# A nanobody against the Citrobacter regulator IscR

The target was the HTH-type transcriptional regulator IscR from Citrobacter, possibly a single domain of it: MNISDKHSVAMDLLASISEGRISLGTVAEQKGVSLSSLEHLAAALRRGGMVRSTRGPGGGYELTRPLSEIKLVELLKTVGMNEQGHKSVLFKAILHNLGGVTVAQALTTANS

The starting binder was a nanobody (VHH): QLQLQESGPGLVKPSETLSLTCTVSGGSVSNPYMYYGWIRQPPGKGLEWIGHIYASGTTKYNPSLENRVTISVDTSKNQFSLKLSSVTAADTAVYYCARGSGLRSPRDGFDVRGQGTLVTVSS

The site was largely helical, taking in target residues D5 to A15, Q30, K31, L67 and A104 to N111, with S18 and E19 on a loop. The binder's CDR1 loop lay against E19 and the patch around L107, CDR2 met N111, and CDR3 covered S8, M11, D12, Q30 and K31. Numbering runs sequentially along each chain and follows no antibody scheme.

All structures and binding outcomes here were computed, not measured. Each mutant was made from the best design so far, called the baseline, and compared with it.

## CDR3 beside target D12

The mutant carrying M34V and L103G had a much weaker modelled interaction and no reliable pose. Binder L103 had rested against target M11 and L107, its backbone hydrogen-bonded to D12, while binder M34 had only grazed the site. Glycine probably removed useful hydrophobic contact and loosened the loop, though M34V may have contributed.

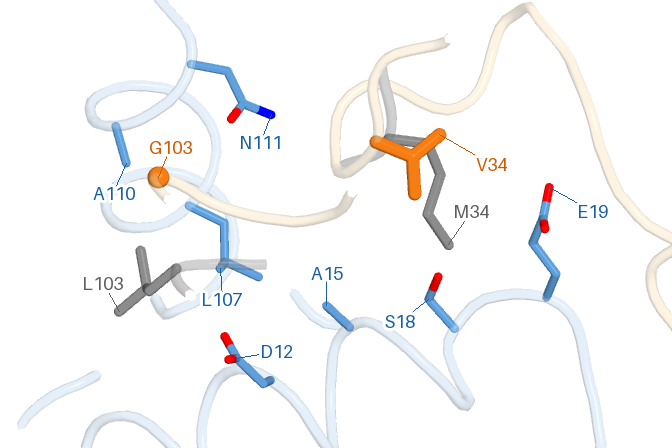
L103G and M34V are laid onto the baseline pose near target D12, E19 and L107, with old side chains gray, new ones orange and target residues blue. Only one of the repeated predictions is pictured each time, with dashes for its possible hydrogen bonds; the text goes by what most predictions agree on, which may be fewer bonds.

R99L with G102D also weakened the modelled interaction greatly, leaving no dependable pose. Binder R99 had brushed target E19 and Q30, and binder G102 had sat near target D12, A15, L107 and N111. An aspartate there may have been both crowded and repelled by D12.

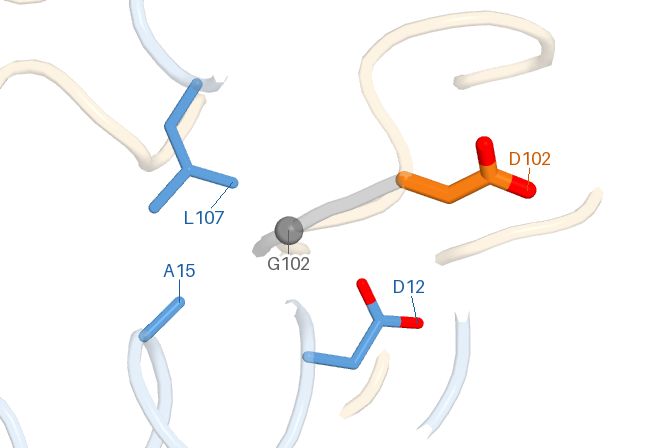
G102D is laid onto the baseline pose beside target D12, A15 and L107.

With M34Y and L103H, the modelled interaction became far weaker, and the binder could not be placed reliably. Histidine offered a polar ring where leucine had met target M11 and L107. Like glycine, it may have suited that nonpolar surface poorly, but position 34 had again changed too.

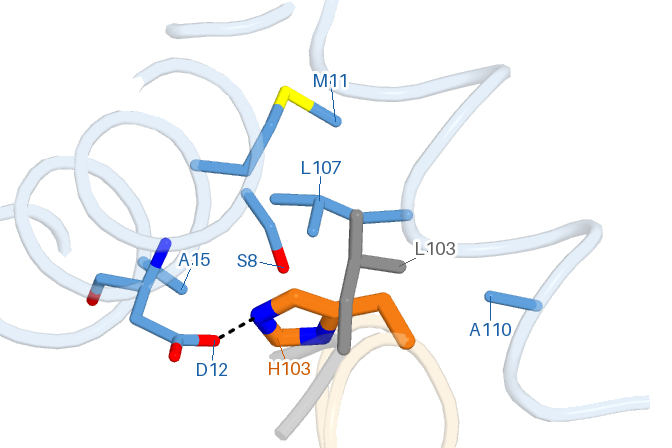
L103H is shown with target S8, M11, D12 and L107.

Pairing S28K with G102N made the modelled interaction much weaker, with no trustworthy pose. Binder S28 had bonded to target E19 through its backbone, which lysine could in principle do as well. Since asparagine is neutral, the result suggested that size or backbone shape mattered at position 102, beyond charge.

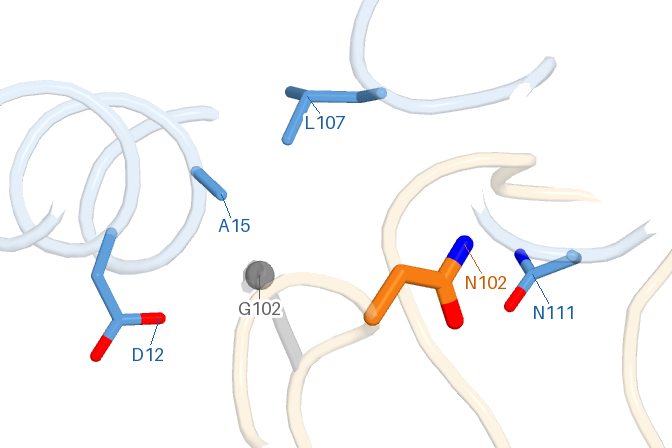
G102N is shown among target D12, A15, L107 and N111.

## CDR1 between target E19 and L107, with its CDR3 neighbours

The replacements S28Y and S105L weakened the modelled interaction. Binder Y28 kept the backbone bond to target E19 and added packing against it, while L105 lightly touched target K31, where serine had made no lasting contact. These contacts did not explain the loss.

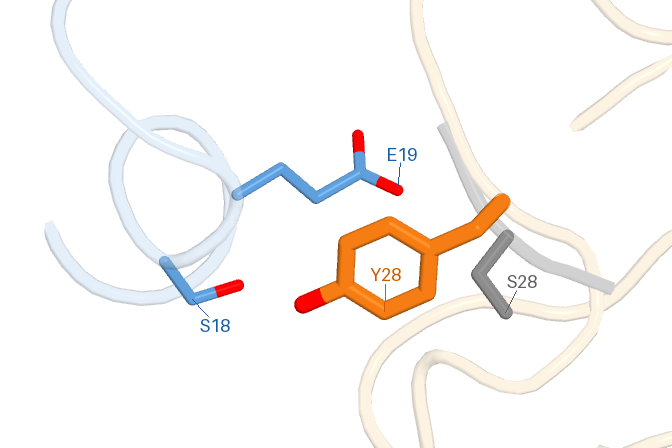
S28Y is shown beside target S18 and E19.

With S28R and Y33I, the modelled interaction grew stronger, and this mutant became the baseline. Binder R28 retained the backbone bond to target E19. Binder Y33 had spread over target S18, L67, A104, L107 and T108, whereas I33 settled against A15 and L107 and made a backbone hydrogen bond to N111. Binder N31 lost its bond to target S18. A compact aliphatic side chain may have seated the loop better than the broad ring, although neither replacement was tested alone.

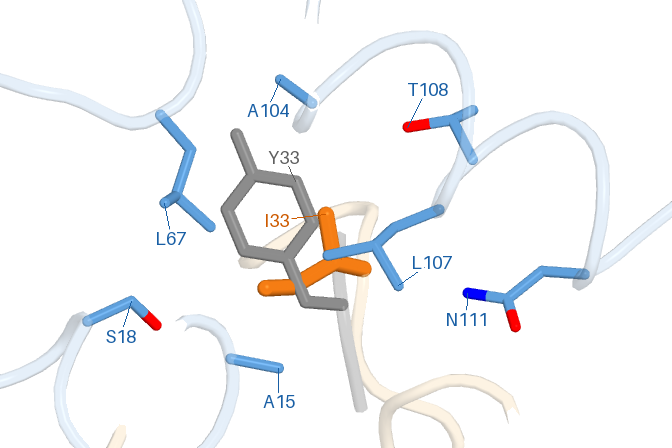
Y33I is shown with target A15, S18, L67, L107 and N111.

G27Y and I33N left the modelled interaction far weaker than the new baseline's, without a credible pose. Asparagine put a polar amide where isoleucine had met nonpolar target A15 and L107. Tyrosine added bulk at a glycine that had skimmed target E19. Either could have been responsible.

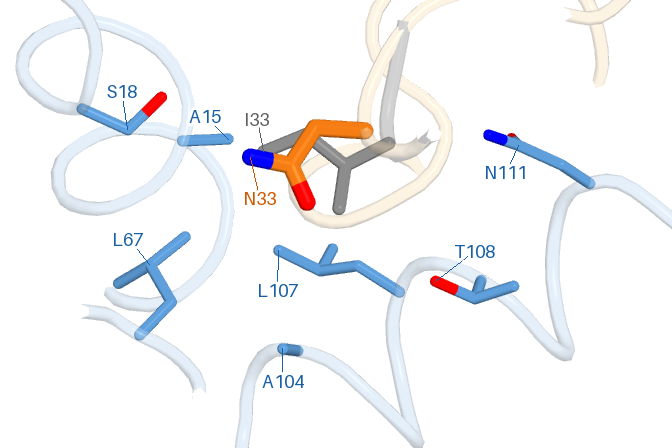
I33N is laid onto the baseline pose near target A15, L107 and N111.

A sharp weakening of the modelled interaction followed I33Y with G102L, and no reliable pose emerged. Tyrosine at 33 had allowed a defined complex in the starting binder, so leucine at 102 was the likelier cause. Even a hydrophobic side chain seemed not to fit beside target A15 and L107.

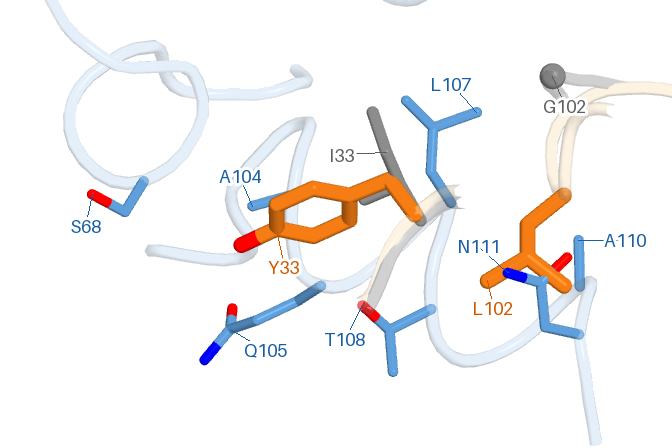
I33Y and G102L are laid onto the baseline pose near target A104, L107, T108 and N111.

The modelled interaction was also much weaker with R28S and R104F, and the pose was uncertain. Binder R104 had formed a salt bridge with target D5, lain against S8 and D12, and made backbone bonds to D12 and K31. Phenylalanine could not complement that acidic surface, a plausible cause, though the return to S28 may also have mattered.

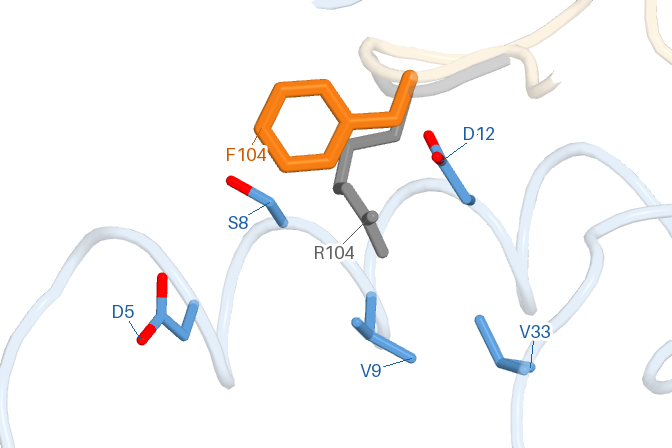
R104F is shown with target D5, S8, V9 and D12.

Combining I33Y with M34F gave a weaker modelled interaction. Binder Y33 regained most of its original contacts and kept the backbone bond to target N111, while residue 34 shifted from target E19 to A15. In CDR3, S101 gained a hydrogen bond to target D12, but the backbone bonds from S101 to target K31 and from L103 to D12 disappeared. Two adjacent rings in CDR1 may have unsettled the neighbouring loop.

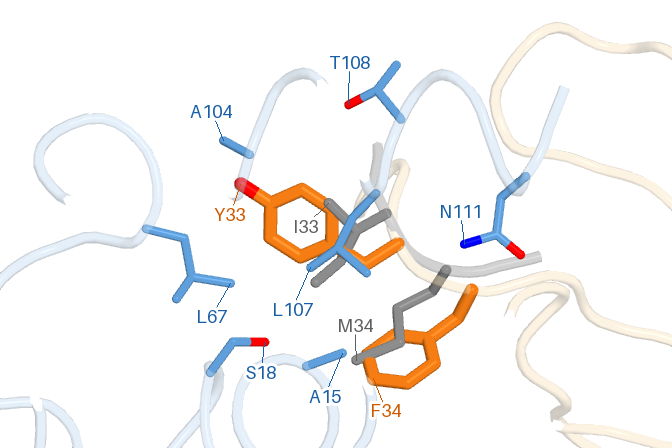
I33Y and M34F are shown with target A15, S18, L67, L107 and N111.

## The flanks at target K31 and N111, and the surface between

G26A with V112L weakened the modelled interaction greatly. Binder residue 26 still only grazed target E19, but L112 lay against target I22, whereas valine had met Q30. Binder R99 gained a salt bridge to target E19 and a bond to the S16 backbone, and binder S101 met target A15. Meanwhile, binder P32 lost its backbone bond to target N111, and target K31 lost a hydrogen bond from S101 and packing from D111. The pattern suggested a shifted binder whose new contacts did not repay the losses.

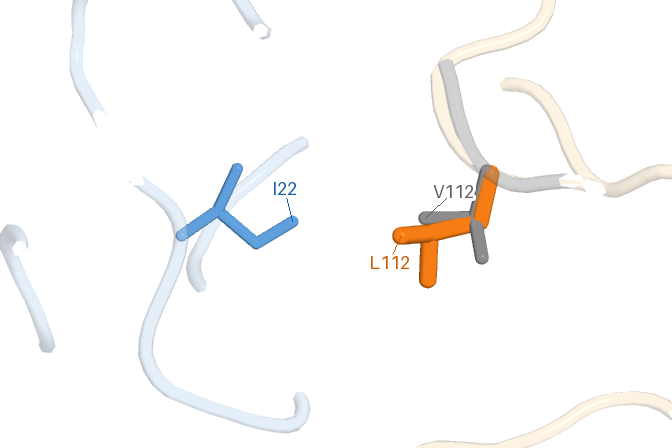
V112L is shown beside target I22, with the old binder laid onto the new pose.

Under Y54G and R99W, the modelled interaction became far weaker, and no dependable pose was found. Glycine removed the CDR2 ring that had leaned on target N111. Tryptophan replaced a flexible, charged side chain near target E19 and Q30 with a bulky ring that may have fitted poorly. Their effects could not be separated.

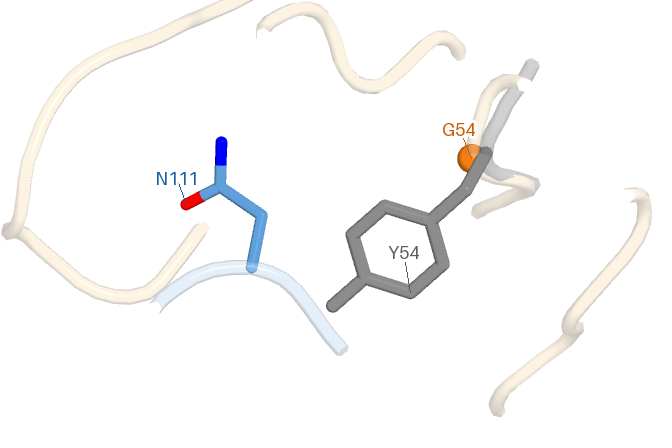
Y54G is shown beside target N111.

The G27H and G102R mutant had a much weaker modelled interaction and could not be positioned with confidence. Arginine might have paired with nearby target D12, yet this mutant fared like those with aspartate, asparagine or leucine at 102. That pointed to a need for glycine, although G27 was lost too.

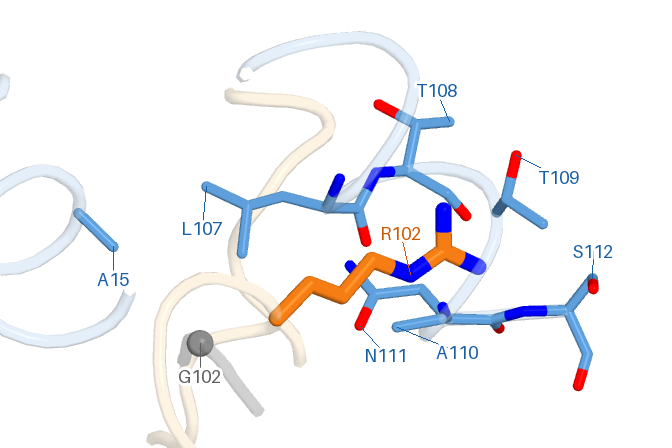
G102R is laid onto the baseline pose near target A15, L107 and N111.

I33Y together with R104F made the modelled interaction far weaker. Binder Y33 resumed its starting contacts, without the backbone bond to target N111. F104 kept the backbone bonds to target D12 and K31 and leaned on K31, but gave up the D5 salt bridge and the packing against S8 and D12. A new salt bridge from binder R99 to target E19 apparently did not compensate.

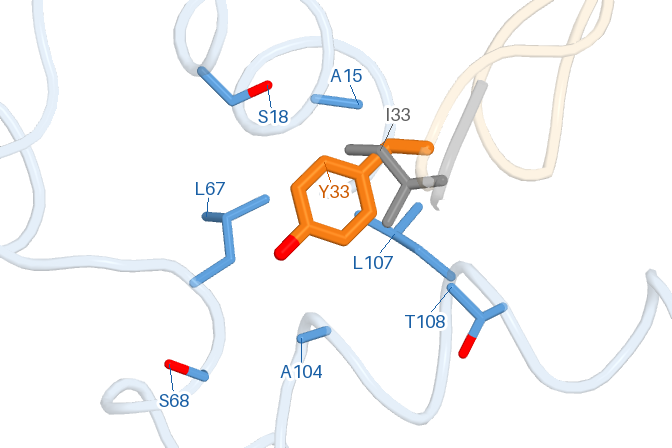
I33Y is shown with target S18, L67, A104, L107 and T108.

Y35F and D111L weakened the modelled interaction severely, leaving the pose unresolved. Binder D111 had lain against target Q30 and K31 and formed a salt bridge with the lysine, which leucine could not do. That seemed a likelier cause than losing the hydroxyl of binder Y35, which had scarcely reached target N111.

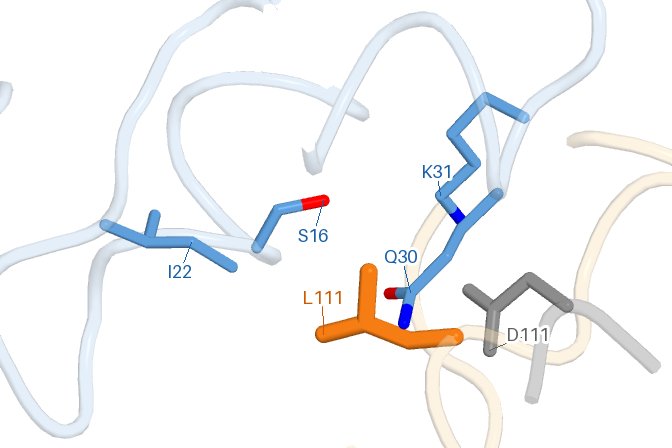
D111L is shown with target S16, I22, Q30 and K31.

With Y54N and L103V, the modelled interaction got stronger, and both replacements were kept. Binder N54 only brushed target N111 and S112, while binder Y35 now rested against N111. V103 gave up contact with target L107 but held on to S8, M11 and the backbone bond to D12, and binder R104 gained contact with target V9. Valine, unlike glycine or histidine, preserved an aliphatic side chain, and the two smaller residues may have let their neighbours settle closer. Neither could be credited alone.

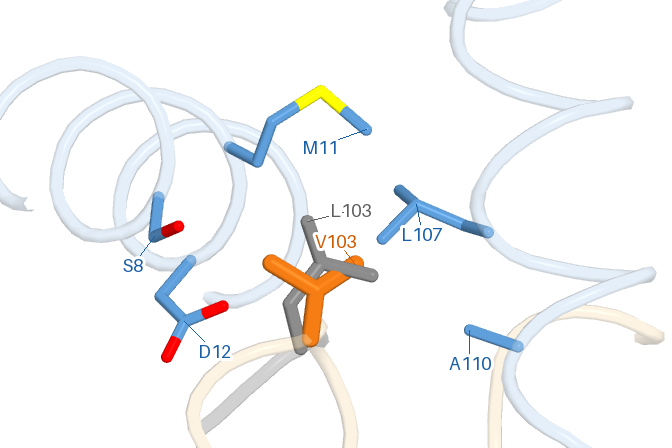
L103V is shown with target S8, M11, D12 and L107.

## The whole interface

The best design carried S28R, Y33I, Y54N and L103V: QLQLQESGPGLVKPSETLSLTCTVSGGRVSNPIMYYGWIRQPPGKGLEWIGHINASGTTKYNPSLENRVTISVDTSKNQFSLKLSSVTAADTAVYYCARGSGVRSPRDGFDVRGQGTLVTVSS

Its modelled interaction was stronger than the starting binder's, and its interface was predicted with moderate confidence.

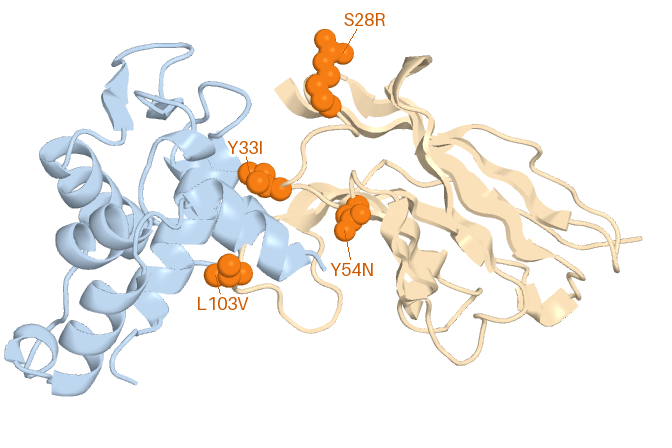
The final complex is shown with the target pale blue, the binder pale orange and the side chains that differ from the start as orange spheres.

Because replacements came in pairs, the preferences at single positions remained inferences. In CDR3, the predictions favored glycine at 102, a compact aliphatic residue at 103 against target S8 and M11, and arginine at 104 facing target D5 and D12. Binder S101 and D111 supplied hydrogen bonds and a counter-charge for target K31, with binder V112 against target Q30.

In CDR1, they favored isoleucine at 33 against target A15 and L107, while binder N31, M34 and the backbone of R28 held target E19. Binder Y35 covered target N111, where a modest polar side chain sufficed at CDR2 position 54.

The predictions argued against adding side chains at binder glycines 26, 27 and especially 102, placing polar residues at 33 or 103, removing the side chain at 103, and trading the charges at 104 and 111 for hydrophobic bulk.